Q: What chemical problem does this site on bacterial holo-[acyl-carrier-protein] synthase pose for a nanobody?

A: Strands, loops and a helix place greasy side chains beside exposed backbone and charges of both signs. A binder has to cover the greasy parts while satisfying the polar groups it buries. All structures and outcomes here are computed, with nothing measured in an assay.

Q: These are the sequences, numbered sequentially along each chain rather than by an antibody scheme.

Target: MKVGTDIIQIDRIEKLIDRYGDTFKQRYLSKEEIAAAKKVETLAGYWAAKEAIAKAFGCGIGAQLAFHDIMIAKDSRGAPYFTLSDEALKTYTIHSASISISHDGGFAIAVAAIDFEAA

Starting nanobody: QVQLVESGGGLVQAGGSLRLSCAASGRTFIIQIMGWFRQAPGKEREFVAAIRWSSGSTYYADSVKGRFTISRDNAKNTVYLQMNSLKPEDTAVYYCAASSFFSSTNVEEPYAYWGQGTQVTVSS

In silico complex, binder last:
Amino acid sequence: MKVGTDIIQIDRIEKLIDRYGDTFKQRYLSKEEIAAAKKVETLAGYWAAKEAIAKAFGCGIGAQLAFHDIMIAKDSRGAPYFTLSDEALKTYTIHSASISISHDGGFAIAVAAIDFEAA
Amino acid sequence: QVQLVESGGGLVQAGGSLRLSCAASGRTFIIQIMGWFRQAPGKEREFVAAIRWSSGSTYYADSVKGRFTISRDNAKNTVYLQMNSLKPEDTAVYYCAASSFFSSTNVEEPYAYWGQGTQVTVSS
Repeated sequence: MKVGTDIIQIDRIEKLIDRYGDTFKQRYLSKEEIAAAKKVETLAGYWAAKEAIAKAFGCGIGAQLAFHDIMIAKDSRGAPYFTLSDEALKTYTIHSASISISHDGGFAIAVAAIDFEAA
Repeated sequence: QVQLVESGGGLVQAGGSLRLSCAASGRTFIIQIMGWFRQAPGKEREFVAAIRWSSGSTYYADSVKGRFTISRDNAKNTVYLQMNSLKPEDTAVYYCAASSFFSSTNVEEPYAYWGQGTQVTVSS
């Protein structure tokens, strides 16, 4: 089992949105994610979640796993889920995974736990 | 992008058995969970069973535990529902469903891909 974590200042995300608007959101979010993320805390949480997932993969966000290779969604209880791009799903076999996102005190934090058991 | 085709429905006497099949085609590599749902006339669709594609972990609604068994055949991209000790209350249209999302606990949602359904009728 591999674990990734990330923490980010919400104010940092807010300043980037203030300066760049939707161009910043589109850098790391799909249209569906932008429509679902109504508050700056959620936008920061999605950034932290994608960073945490990529760290659990052992590579971080980059050429092997980019922001747009990861899509975050929430169930009816508000618990986060994710899916991966076709290329990532062809490259990696995931046995199980869980993510958690929280924010408090001006920070957003995410944790990803991924089991890469062989198929 | 994923197509699901159910088969194996039919009429059976109470206490009998039936085996449903669901064959997946298309971009099947995106599937993380497959499940069975059912809907009786005038009722909402309800969860029956699910299986995680990679781990083979299985999940059941309380009403079917001990009677129904979900299984898979990776080589055929097919999931099965073995239904034993059938009751008239099991009469419904049974739907196969698939999800591409990763979740550790919630196997009842979300499902993005659905079959057309197969009728199961249990006579008393």

Edits are to the nanobody, and each design is compared with the parent sequence, the best so far. What comes of phenylalanine 102 to methionine with glutamate 109 to lysine?

A: The design comes out behind in the prediction, with no reliable pose. In CDR3, Phe102 pairs backbones with target Phe82 and lies against Leu84, Leu89, Ile94 and Ala97, while Glu109 hydrogen-bonds to target Ser76. Either loss could matter.

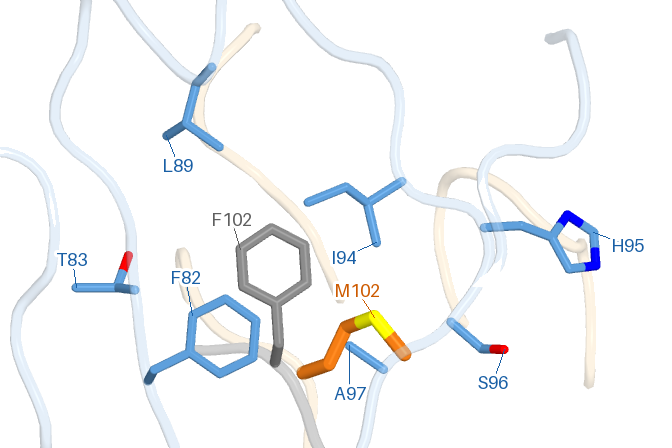
Phenylalanine 102 to methionine, overlaid on the parent pose near target Phe82 and Leu89, with the old side chain gray, the new orange and target residues blue. Only one of the repeated predictions is pictured each time, with dashes for its possible hydrogen bonds; the text follows the consensus of the predictions, so the two can differ.

Q: And serine 100 to glutamate with phenylalanine 101 to leucine?

A: These CDR3 edits are predicted to be deleterious, and the pose is uncertain. Ser100 makes a backbone hydrogen bond to target Thr83, and Phe101 covers target Met71, Tyr81, Phe82 and Thr83. Leucine may cover less, and glutamate may be repelled by target Asp86.

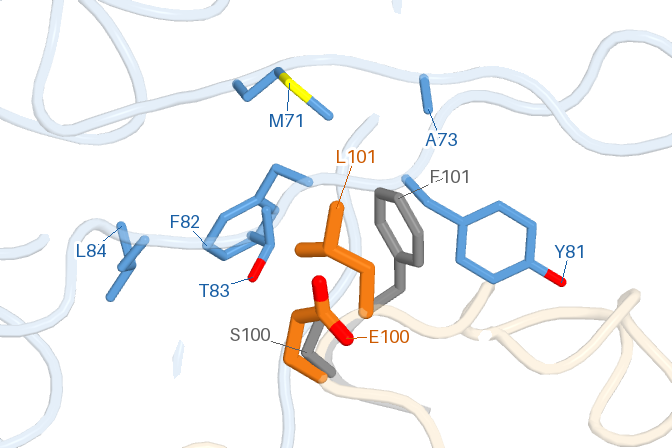
Serine 100 to glutamate and phenylalanine 101 to leucine, overlaid on the parent pose near target Tyr81 and Thr83.

Q: What about serine 54 to arginine?

A: It comes out ahead in the prediction and enters the parent sequence. In CDR2, serine only grazes the target, whereas arginine rests on target Thr93 and His95. With no salt bridge formed, the gain probably reflects its reach.

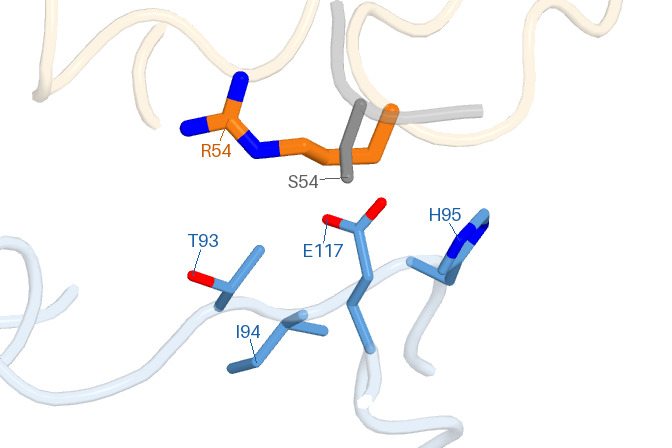
Serine 54 to arginine beside target Thr93 and His95.

Q: Isoleucine 30 to serine with asparagine 106 to aspartate?

A: The pair is predicted to be strongly deleterious, with no dependable pose. It removes a greasy CDR1 contact with target Leu89 and puts an acid where CDR3's Asn106 hydrogen-bonds to target Asp75.

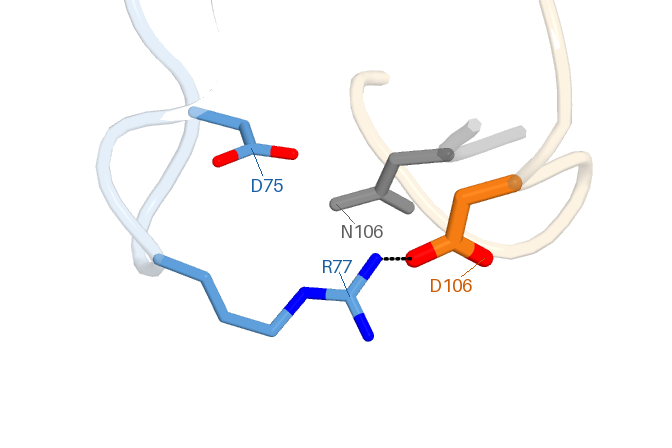
Asparagine 106 to aspartate near target Asp75 and Arg77.

Q: And asparagine 106 to aspartate alone?

A: This falls far behind in the prediction. The hydrogen bond to target Asp75 gives way to two neighboring negative charges, so repulsion is the likely cost in this pose.

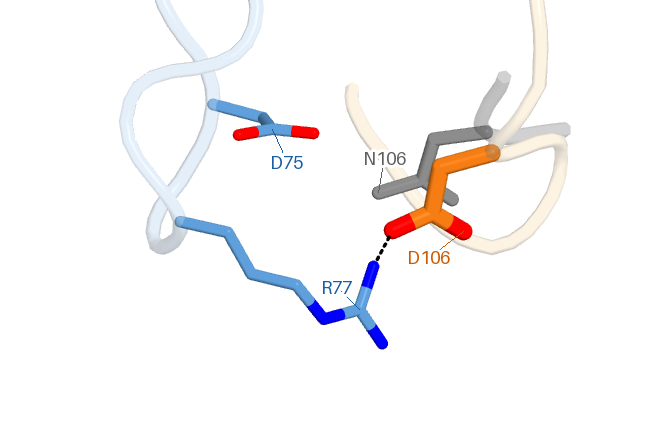
Asparagine 106 to aspartate alone, with target Asp75 and Arg77.

Q: How does arginine 27 to isoleucine fare?

A: It is predicted to be deleterious. Arg27 in CDR1 forms a salt bridge with Asp86 on the target's helix, while uncharged isoleucine finds no lasting contact.

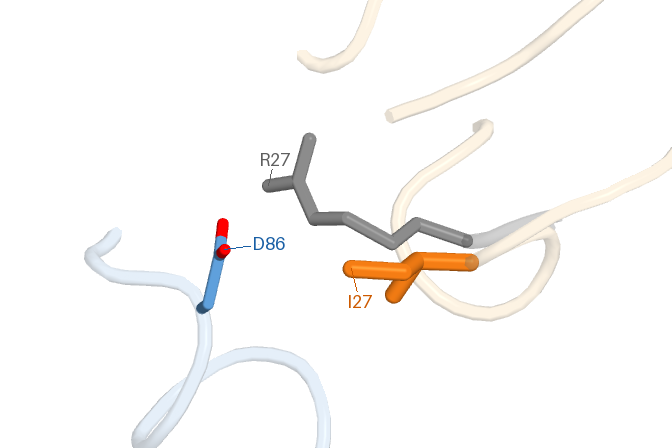
Arginine 27 to isoleucine near target Asp86.

Q: Arginine 54 to leucine with proline 110 to methionine?

A: The prediction puts this far behind, without a trustworthy pose. Arg54 lies on target Thr93 and His95, and CDR3's Pro110 on target Tyr81. Replacing proline may also loosen the loop, but the effects cannot be separated.

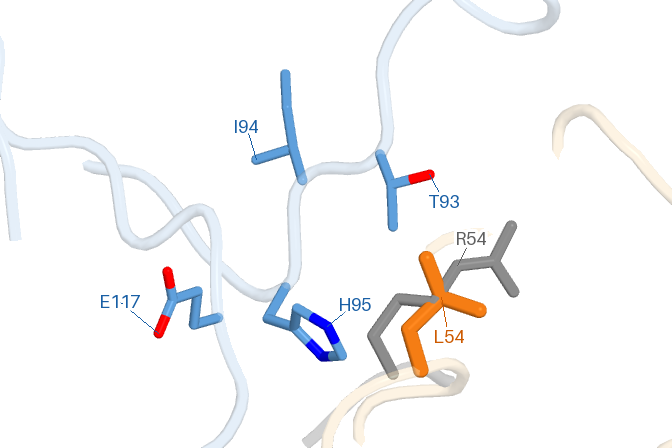
Arginine 54 to leucine near target Thr93 and His95.

Q: What of serine 100 to arginine with alanine 112 to asparagine?

A: The design comes out far ahead in the prediction, and both edits join the parent sequence. Ser100 barely reaches the target in this parent. Arg100 hydrogen-bonds to target Thr83 and the Leu84 backbone, and forms a salt bridge with Asp86. Position 112 in CDR3 has no steady contact either way, so arginine is the likelier contributor, though neither edit appears alone.

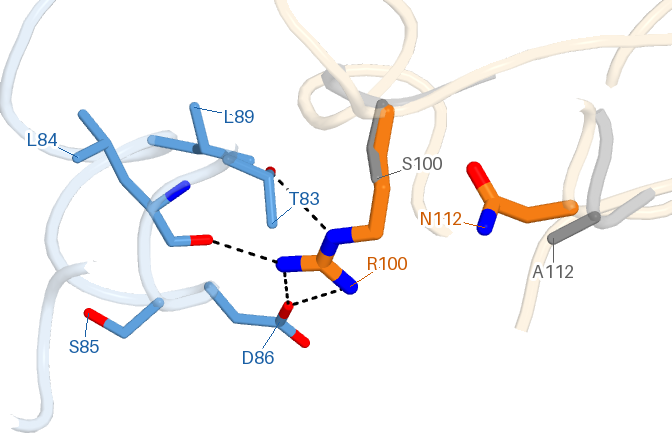
Serine 100 to arginine and alanine 112 to asparagine, with target Thr83, Leu84 and Asp86.

Q: Glutamate 109 to leucine with proline 110 to arginine?

A: Together they are predicted to be strongly deleterious. Arg110 stays on target Tyr81 and gains a salt bridge with Asp75, but Leu109 loses the hydrogen bonds to target Ser76, and binder Asn106 releases Asp75. The new charge pair apparently cannot repay those losses.

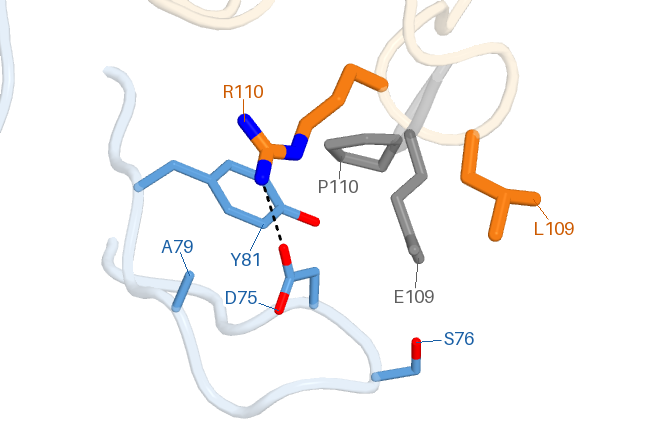
Glutamate 109 to leucine and proline 110 to arginine near target Asp75, Ser76 and Tyr81.

Q: Phenylalanine 29 to aspartate with phenylalanine 101 to methionine?

A: This lands far behind in the prediction. Phe29 in CDR1 spreads over target Asp86, Leu89 and Lys90, while aspartate merely brushes Lys90. Met101 keeps target Tyr81 and Thr83 but loses Phe82. Both edits give up a broad ring, which may explain the drop.

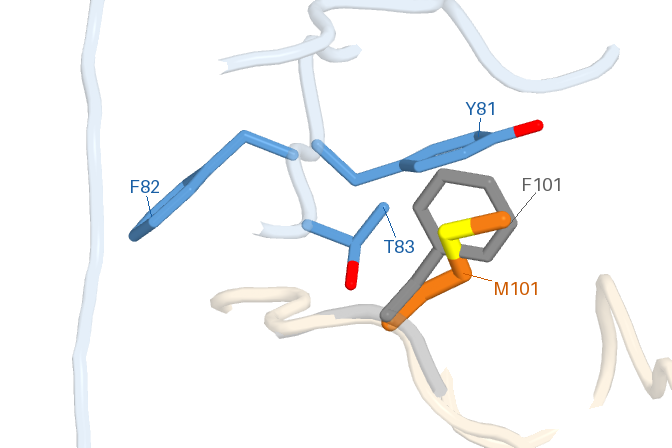
Phenylalanine 101 to methionine beside target Tyr81, Phe82 and Thr83.

Q: How about arginine 27 to tyrosine with glutamine 32 to tryptophan?

A: The combination is predicted to be deleterious. In CDR1, Trp32 reaches target Ile94, His95 and Ser96, more than glutamine does. However, Tyr27 only leans on target Asp86, and binder Arg54 leaves His95. As with isoleucine 27, the missing salt bridge is a plausible cause.

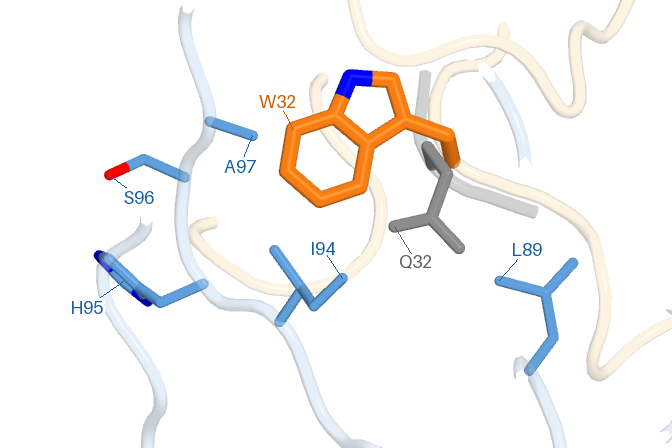
Glutamine 32 to tryptophan beside target Ile94, His95 and Ser96.

Q: Phenylalanine 29 to leucine with phenylalanine 101 to methionine?

A: It comes out behind in the prediction. Leu29 retains target Leu89 and Lys90 but not Asp86, and Met101 retains only target Tyr81. Binder Arg100 also loses its bonds to Thr83 and Asp86, suggesting that the rings help seat it.

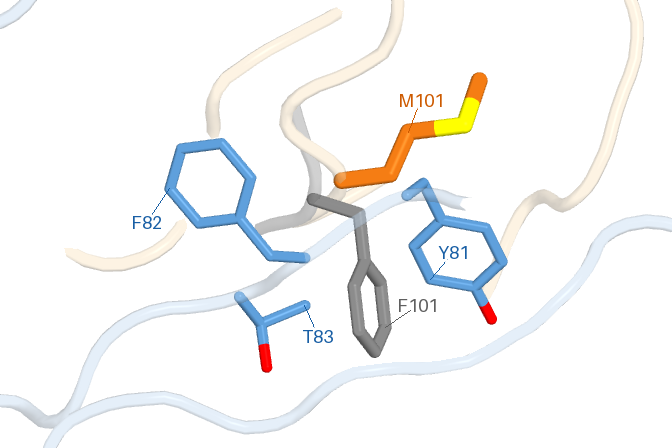
Phenylalanine 101 to methionine, in the leucine 29 design, near target Tyr81 and Thr83.

Q: And phenylalanine 29 to leucine alone?

A: That is predicted to be strongly deleterious. Leucine now scarcely meets target Lys90 and leaves Asp86 and Leu89, so this surface seems to need the larger ring. The contacts do not explain why the double edit fares less badly.

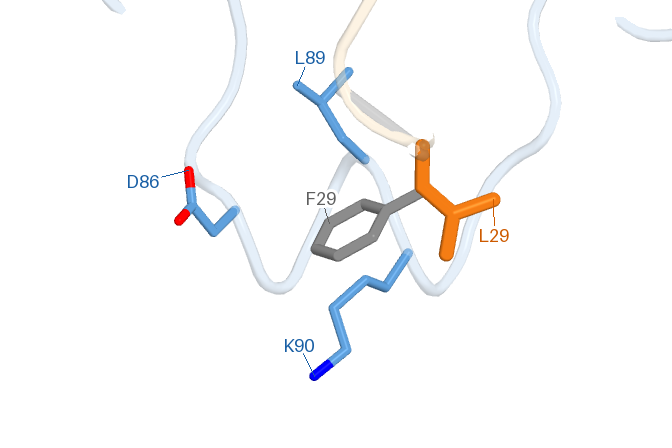
Phenylalanine 29 to leucine near target Asp86, Leu89 and Lys90.

Q: What does arginine 52 to proline do?

A: It is predicted to be neutral and is not kept. Neither residue at this CDR2 position holds a target contact, though binder Arg54 slips off target Thr93.

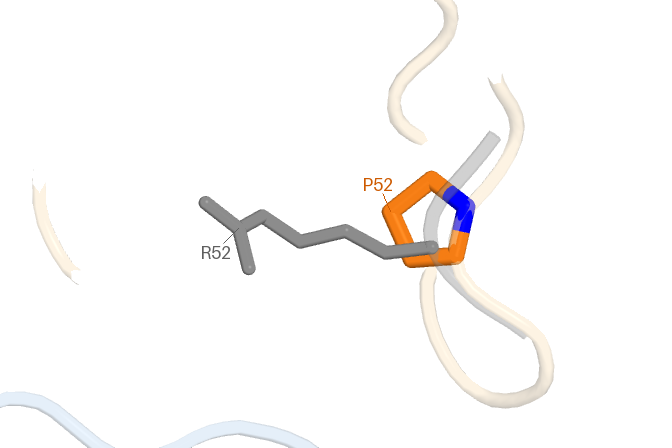
Arginine 52 to proline, with no target residue close enough to draw.

Q: Phenylalanine 102 to isoleucine with serine 103 to methionine?

A: The design trails in the prediction. Ile102 preserves the backbone pairing with target Phe82 but no longer reaches Leu84 or Leu89, probably underfilling the greasy patch. Met103, like serine, only skims target Tyr81 and Ala97.

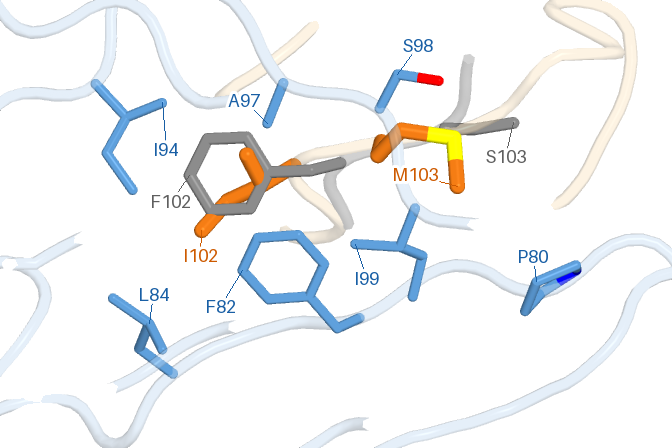
Phenylalanine 102 to isoleucine and serine 103 to methionine near target Phe82, Leu84 and Ala97.

Q: Arginine 54 to glycine with phenylalanine 102 to arginine?

A: These come out far behind in the prediction, and the pose shifts. Gly54 abandons target Thr93 and His95. Arg102 loses the backbone pairing and moves to target Tyr81 and Thr83, while binder Arg100 loses Thr83. The greasy patch probably cannot accommodate a charge.

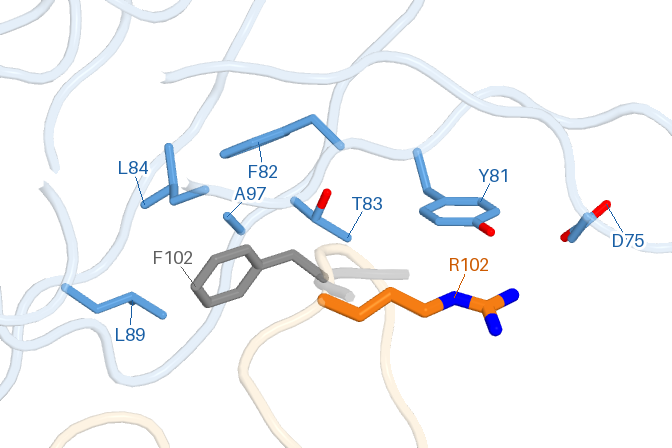
Phenylalanine 102 to arginine near target Tyr81, Phe82 and Thr83.

Q: Arginine 54 to serine with arginine 100 to serine?

A: The double reversion is predicted to be strongly deleterious. Ser54 hydrogen-bonds to the target's His95 backbone but loses Thr93, and Ser100 keeps only a backbone bond to target Thr83. Asn112 remains, which suggests that it cannot sustain the earlier gain without the arginines.

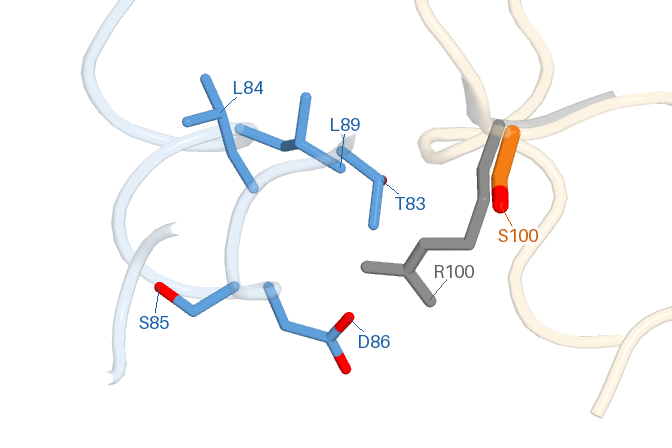
Arginine 100 to serine near target Thr83, Leu84 and Asp86.

Q: What about isoleucine 30 to serine with asparagine 106 to aspartate on the current parent sequence?

A: Here the pair is predicted to be beneficial, and both edits are kept. Ser30 hardly touches target Leu89, but Asp106 trades the hydrogen bond to Asp75 for a salt bridge with target Arg77. Binder Val107 settles on Asp75 and Arg77, and Ser103 on Tyr81, though Phe102 loses Leu84. This parent differs from the earlier one only by Arg100 and Asn112, which may let CDR3 sit differently.

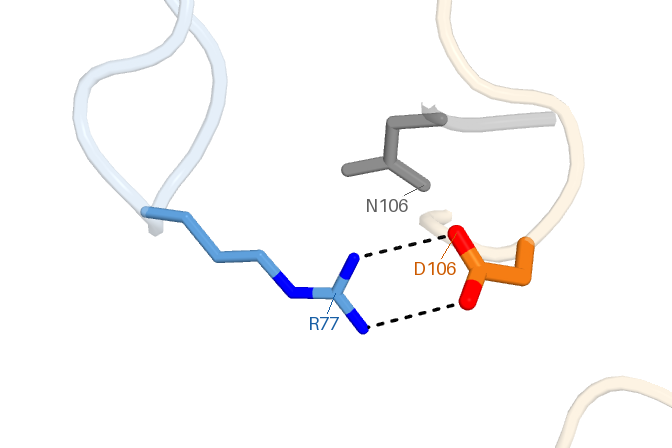
Asparagine 106 to aspartate beside target Arg77, with the parent overlaid on the new pose.

Q: Which design is best overall?

A: That one, with Ser30, Arg54, Arg100, Asp106 and Asn112. It comes out far ahead of the start in the prediction, with a confidently modelled interface.

Final nanobody: QVQLVESGGGLVQAGGSLRLSCAASGRTFSIQIMGWFRQAPGKEREFVAAIRWRSGSTYYADSVKGRFTISRDNAKNTVYLQMNSLKPEDTAVYYCAASRFFSSTDVEEPYNYWGQGTQVTVSS

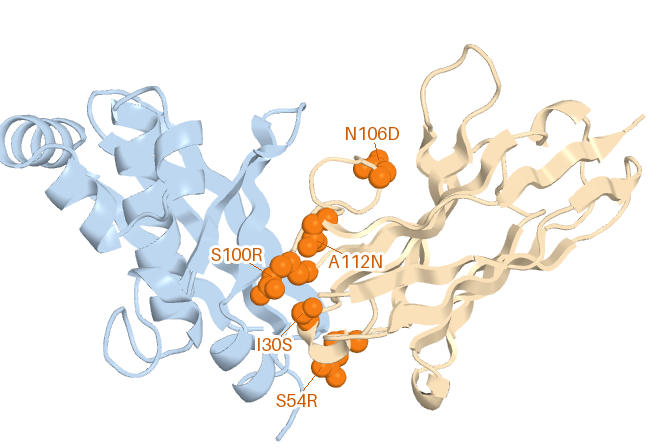
The final complex, with the target pale blue, the binder pale orange and changed side chains as orange spheres.

Q: What does this target want from a binder?

A: The predictions favor an aromatic center: binder Phe102 pairing backbones with target Phe82 and filling the neighboring greasy patch, Phe101 over target Tyr81 to Thr83, and Phe29 on the helix. Around it, they favor arginines at binder positions 27 and 100 for target Asp86, and Arg54 reaching target His95. Binder Glu109 on target Ser76 and Pro110 on Tyr81 appear worth keeping, although they change only in paired edits.

They disfavor replacing the rings with smaller or charged side chains, and trading established polar bonds for extra bulk. An acid at binder position 106 is favored only where it can pair with target Arg77 and avoid Asp75.